Editing a nanobody against a Robinsoniella A/B barrel protein

The target is a stress-response A/B barrel domain-containing protein from Robinsoniella. Its site combines a helical surface with neighboring strands.

Target sequence: MVKHILFWALKPEKKQDAEEIVTELNRKFQNMQPQIKGLLKAEVGANYNGGEFDFALYTEFVDRVSEIAYQGHPEHVKIKEYIKAITVGKVCVDYEC

Starting nanobody (VHH) binder: QLQLVESGGGLVQAGGSLRLSCTASGSSNMIGWFRQGPGKEREFVAVIEWSSGKTYYVDSVKGRFTISRDNAKNTLYLQMNSLKSEDTAVYYCAAFERNPYYDDFYWGKGTRVTVSS

Here is the predicted structure of the unmutated complex.
Amino acid sequence: MVKHILFWALKPEKKQDAEEIVTELNRKFQNMQPQIKGLLKAEVGANYNGGEFDFALYTEFVDRVSEIAYQGHPEHVKIKEYIKAITVGKVCVDYEC
Amino acid sequence: QLQLVESGGGLVQAGGSLRLSCTASGSSNMIGWFRQGPGKEREFVAVIEWSSGKTYYVDSVKGRFTISRDNAKNTLYLQMNSLKSEDTAVYYCAAFERNPYYDDFYWGKGTRVTVSS
């Protein structure tokens, strides 16, 4: 199993819309999940502690092949372009368990 | 901006072999191959982690396809053996410039592989 975890910082002009953005992102990921082989779980949550990052993406994959294939999957690429347009930074941690 | 140039596609009989090449203008964390068959979405085929040399394959090509690299030429290869009609597709070289702080994806123009029965 692979965990793929990202924290994102919104563009300053988007921060006031964080709850709406997170709700929409979570909907996009839920709609995408059944189309991606080996994507077991996807969730987006708003950070309620404050700090550098505004929301997190948590995903689980069957294996590394599935996570790698996800990166180039057309449906994921569409969501990635949406996220890129509204964010200024991210950090990513990937691990096997 | 990373540029990728594929070559080696063509027409081949089922059971035959082809070798695809992809020359990259620079390095990337991962570089590999995706393909798009007729009426299908683009799908993952194989990738190599550049620094470690670790390889990953989709199950349908394991044992038939081998990804390799030539560091001196900055070139990626996909050796395709025991080809089947379902391997017919446009094959795209892809580079994943991905680290903890950003990610970018680069695609080549593609090279067509047709497997005749």

Numbering is sequential along each chain and follows no antibody scheme. At the start, the binder covers target V65, I68, A69 and G72, and forms salt bridges with charged residues around them. All structures and binding outcomes here are computational estimates, not measurements. Each trial edits the baseline, meaning the best binder so far.

Trial 1 is Y56->E/R98->D/D103->G. Binder Y56 hydrogen-bonds to target R64 and lies against R64, V65 and I68. Binder R98 engages target H4, E67 and D94, while binder D103 pairs with target K80 and K90. The variant ranks worse and is dropped. It cannot be placed reliably, so its contacts are unknown. Losing an aromatic ring and two charge matches plausibly hurts, but the shares of blame are unclear.

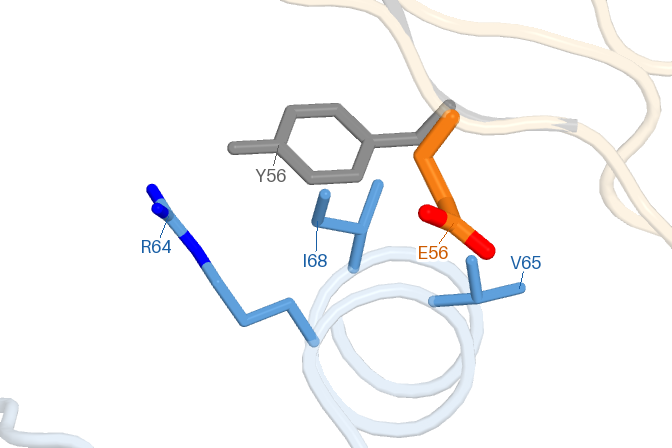
Y56->E overlaid on the earlier pose, with the old side chain gray, the new one orange, and target R64, V65 and I68 blue. Here and below, any dashes link polar atoms that lie close in one sampled model; the discussion ignores those that don't recur across predictions.

Trial 2, P100->S, changes a CDR3 residue whose backbone hydrogen-bonds to that of target C92. The ranking is essentially unchanged, and the baseline stays. Serine only grazes target K90, and binder Y101 loses its contact with target V91, suggesting that these strand contacts contribute little.

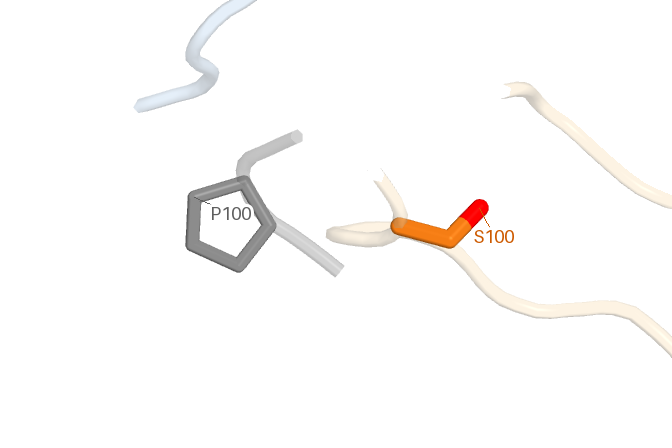
P100->S, with the old binder overlaid on the new pose and no target residue near enough to draw.

Trial 3 is E49->Y/P100->K/D103->W. Binder E49 forms a salt bridge with target R64, P100 bonds to target C92, and D103 pairs with target K80 and K90. The set is predicted to destabilize the complex greatly and is discarded. No dependable pose emerges. Removing two acids that face basic residues, while adding lysine and bulk, may spoil both charge and shape matching.

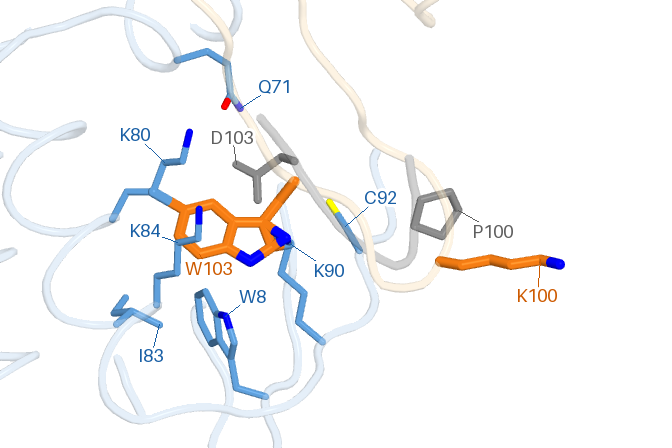
D103->W and P100->K among target residues including K80, K84, K90 and C92.

Trial 4 takes Y56->E alone, replacing the tyrosine that spans target R64, V65 and I68. The edit is computed to be unfavorable, so tyrosine stays. Glutamate pairs with target K37 and touches V65, while binder F44 loses target V65 and I68. Gains elsewhere include a salt bridge from binder E41 to target K78, but new charge pairs apparently cannot replace aromatic cover of this patch.

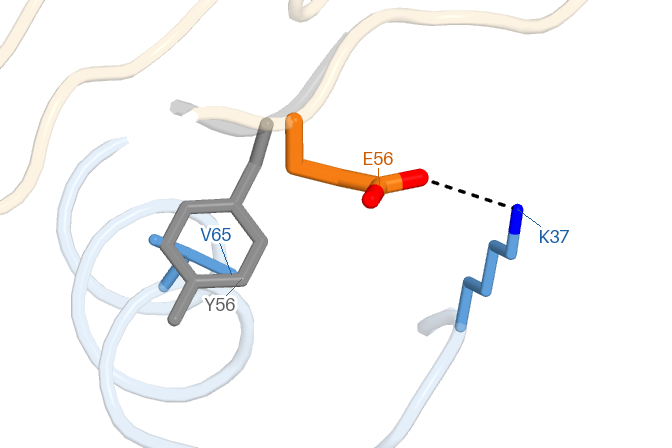
Y56->E beside target K37 and V65, with the old binder overlaid on the new pose.

Trial 5, V47->I, enlarges a side chain resting on target I68. It ranks about level and is not kept. Isoleucine touches the same residue, while binder P100 and Y101 lose their strand contacts. The extra methyl group seems to offer no net benefit.

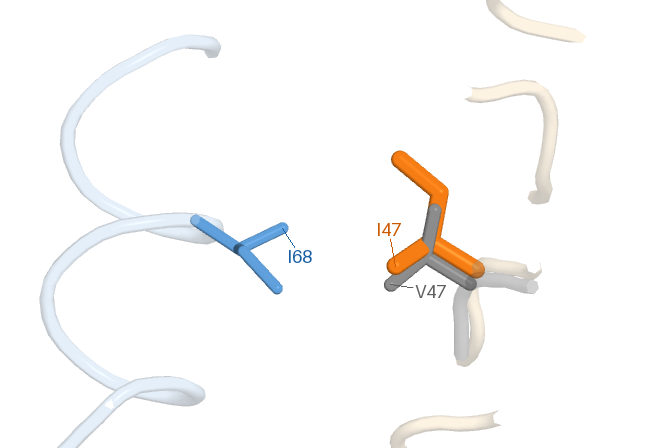
V47->I beside target I68.

Trial 6, W50->L, alters a CDR2 residue with no lasting target contact. The edit is computed to be neutral, and the baseline holds. Leucine also finds no partner, which probably explains the result, although binder Y101 loses target V91 and binder D103 loses target K80.

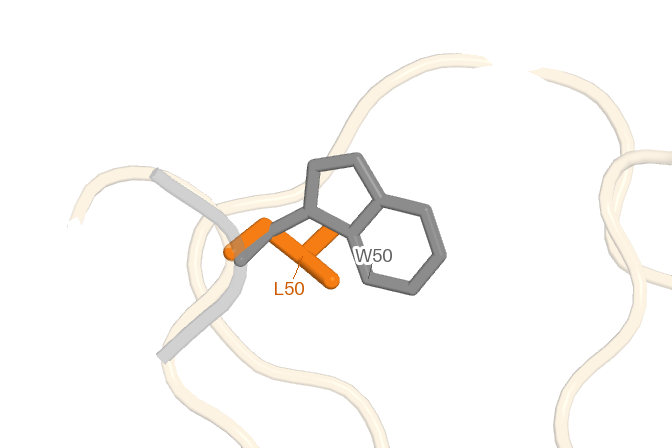
W50->L, with no target residue near enough to draw.

Trial 7 is M30->R/K54->S/Y101->A. Binder M30 touches target I68, K54 sits near the like charge of target R64, and Y101 touches target V91. The ranking hardly moves, and none is kept. Binder R30 retains the I68 contact and pairs with target E67, but binder R98 loses that partner. The new serine and alanine make no steady contacts. Any relief of repulsion may be offset by lost bonds to target C92 and K80.

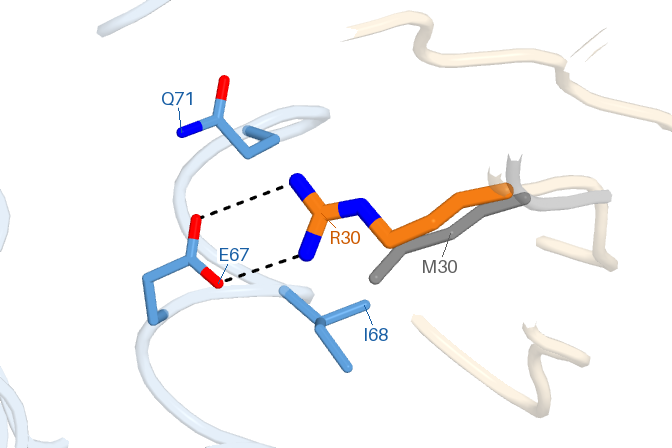
M30->R beside target E67, I68 and Q71.

Trial 8, R98->S, replaces the arginine that hydrogen-bonds to target H4 and forms salt bridges with E67 and D94. It is expected neither to help nor to hurt, and arginine stays. Serine has no lasting partner, and other binder contacts with target V91, K80 and G72 lapse. The contacts do not explain this tolerance, though exposed salt bridges often yield little because water competes for the charges.

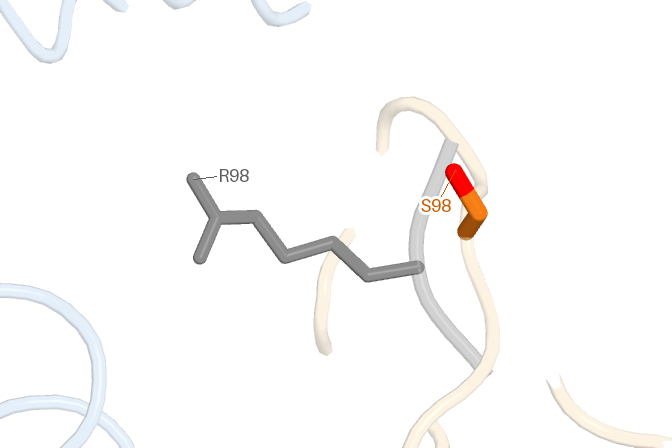
R98->S, with the old binder overlaid on the new pose and no target residue within drawing range.

Trial 9, F105->L, replaces a CDR3 ring that lies against target Q71. The edit is predicted to stabilize the complex and enters the baseline. Leucine only brushes target Q71, G72 and K80, so added contact does not account for the gain. A smaller side chain may let the binder settle more comfortably against the helix.

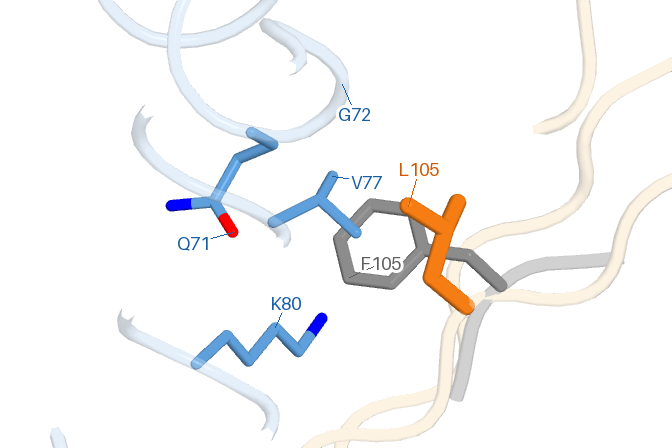
F105->L beside target Q71, G72, V77 and K80.

Trial 10, Y102->H, changes a residue that just reaches target K90. It ranks on a par with the baseline and is set aside. Histidine makes the same faint contact, consistent with a peripheral position.

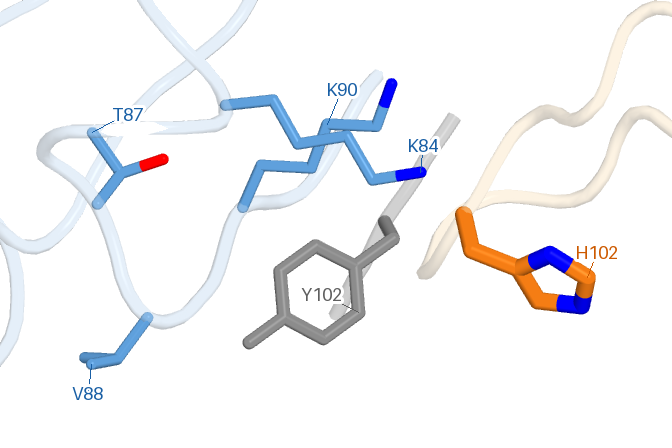
Y102->H near target K84, T87, V88 and K90.

Trial 11 takes M30->R alone, replacing the methionine on target I68. The predicted effect is negligible, and methionine stays. The new arginine pairs with target E67 but gives up the packing, while binder R98 loses E67 and binder D103 loses target K90. This looks like an exchange of contacts with no net gain.

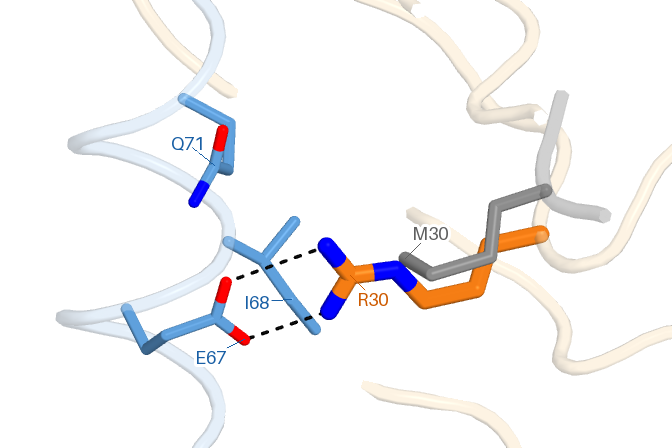
M30->R with target E67, I68 and Q71.

Trial 12, F96->M, replaces another ring resting against target Q71. The edit is computed to be favorable and joins L105 in the baseline. Methionine reaches target I68, and its flexible, nonpolar chain probably fits the helical surface better than a rigid ring. The gain comes despite binder K54 approaching the like charge of target R64.

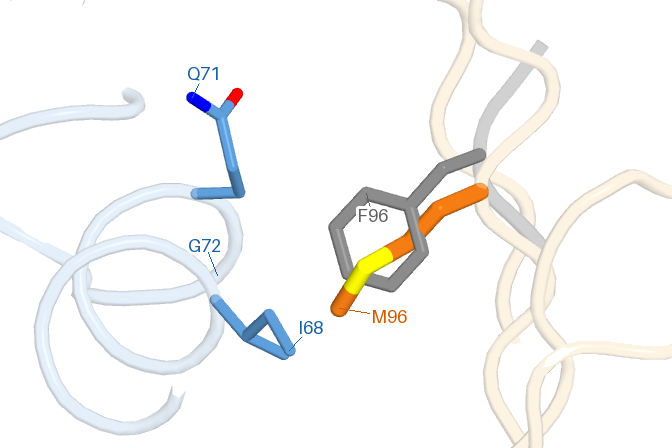
F96->M beside target I68, Q71 and G72.

Trial 13, Y56->F, removes the hydroxyl from the tyrosine that hydrogen-bonds to target R64 and covers R64, V65 and I68. It is expected to hurt and is dropped. Phenylalanine preserves the packing without the hydrogen bond, and binder R98 loses contact with target Q71. The hydroxyl therefore appears to add something the ring alone cannot.

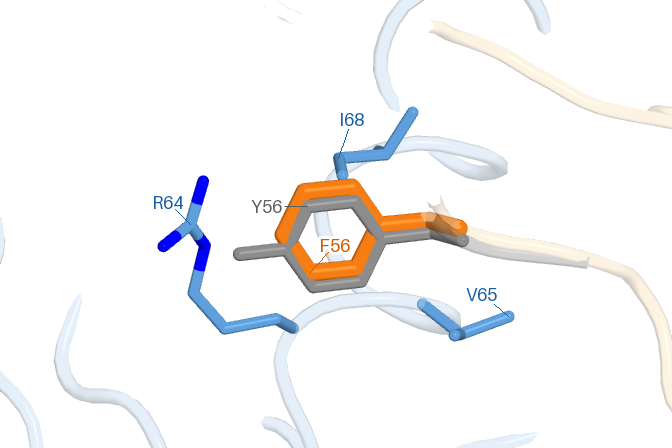
Y56->F beside target R64, V65 and I68.

Trial 14 is M30->R/V47->M/R98->S. Binder M30 and V47 both touch target I68, while R98 pairs with target E67 and D94 and lies against Q71. The combination ranks worse, leaving the baseline in place. Binder R30 takes over both salt bridges, M47 touches target I68, and S98 has no steady partner. Packing by binder position 30 disappears, as do contacts with target V91 and C92. M30->R and R98->S are each neutral on earlier baselines, so tolerable losses may be accumulating, but no edit can be singled out.

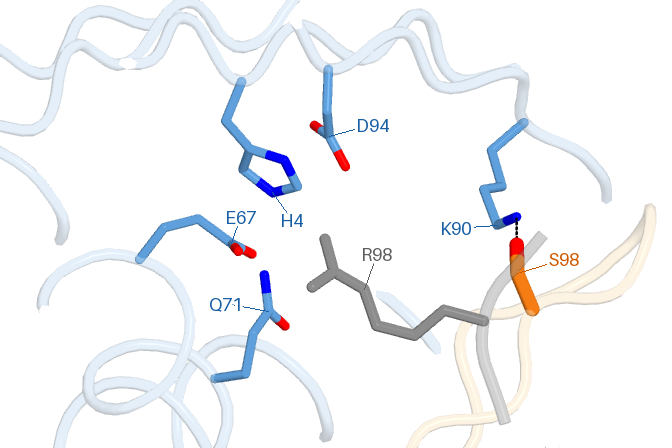
R98->S near target H4, E67, Q71, K90 and D94.

Trial 15, L105->F, restores the original ring where leucine skims target Q71, G72, V77 and K80. It is predicted to destabilize the complex, so leucine stays. The ring presses on target Q71 and G72, and binder D104 gains a salt bridge with target K84, but binder M96 loses target I68. Bulk here may disturb neighboring packing, although the preference for leucine predates M96.

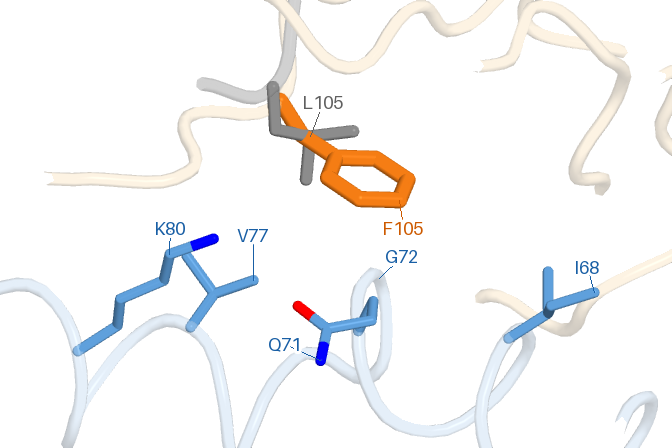
L105->F near target I68, Q71, G72, V77 and K80.

Trial 16 is V47->M/N99->T/Y102->H. Binder V47 rests on target I68, N99 has no lasting partner, and Y102 grazes target K90. The set ranks better and all three edits enter the baseline. Each new residue repeats its predecessor's contact pattern, leaving the gain unexplained. Methionine might fit target I68 more closely, but V47->M also appears in the unfavorable trial 14, and neither it nor N99->T is tested alone.

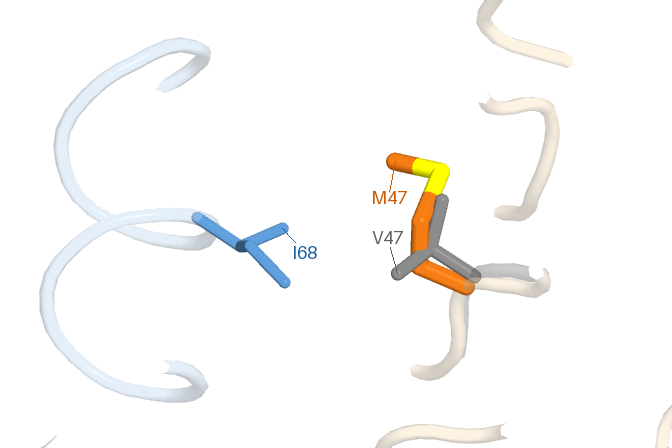
V47->M beside target I68.

The best design overall carries V47->M/F96->M/N99->T/Y102->H/F105->L. It ranks far better than the start, and its interface is predicted with moderate confidence.

Final sequence: QLQLVESGGGLVQAGGSLRLSCTASGSSNMIGWFRQGPGKEREFVAMIEWSSGKTYYVDSVKGRFTISRDNAKNTLYLQMNSLKSEDTAVYYCAAMERTPYHDDLYWGKGTRVTVSS

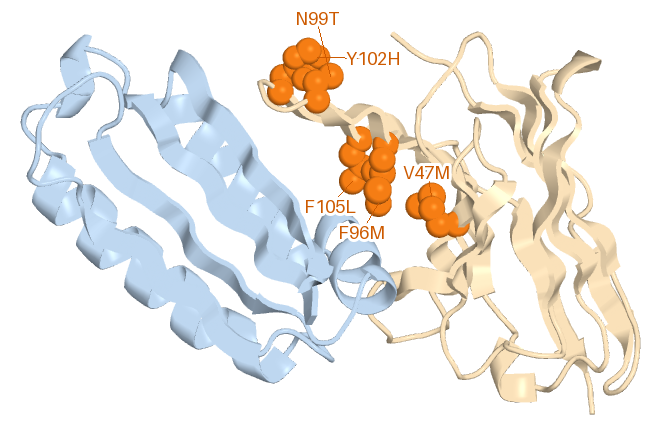
The final complex, with the target pale blue, the binder pale orange, and side chains that differ from the start as orange spheres.

Against this target, the predictions favor well-fitted nonpolar cover of the helix around I68. Binder M30, F44, M47, Y56 and M96 converge on that residue, while binder F34 and W107 cover target G72. The roles of F34, F44 and W107 rest on modelled contacts alone. Binder position 56 favors tyrosine over glutamate or phenylalanine, apparently for both ring and hydroxyl, although its hydrogen bond to target R64 is absent from the final model. Near target Q71, methionine at binder position 96 and leucine at 105 are each preferred to phenylalanine.

Around this core, binder E49 pairs with target R64 and binder D103 with target K80 and K90. Keeping these acids is the cautious choice, since they are replaced only within unfavorable combinations. Binder positions 50, 98, 100 and 102 tolerate the single edits tried, and arginine at 30 brings no predicted gain. The predictions argue against trading aromatic cover at 56 for a salt bridge, placing phenylalanine at 96 or 105, and removing several charge matches at once.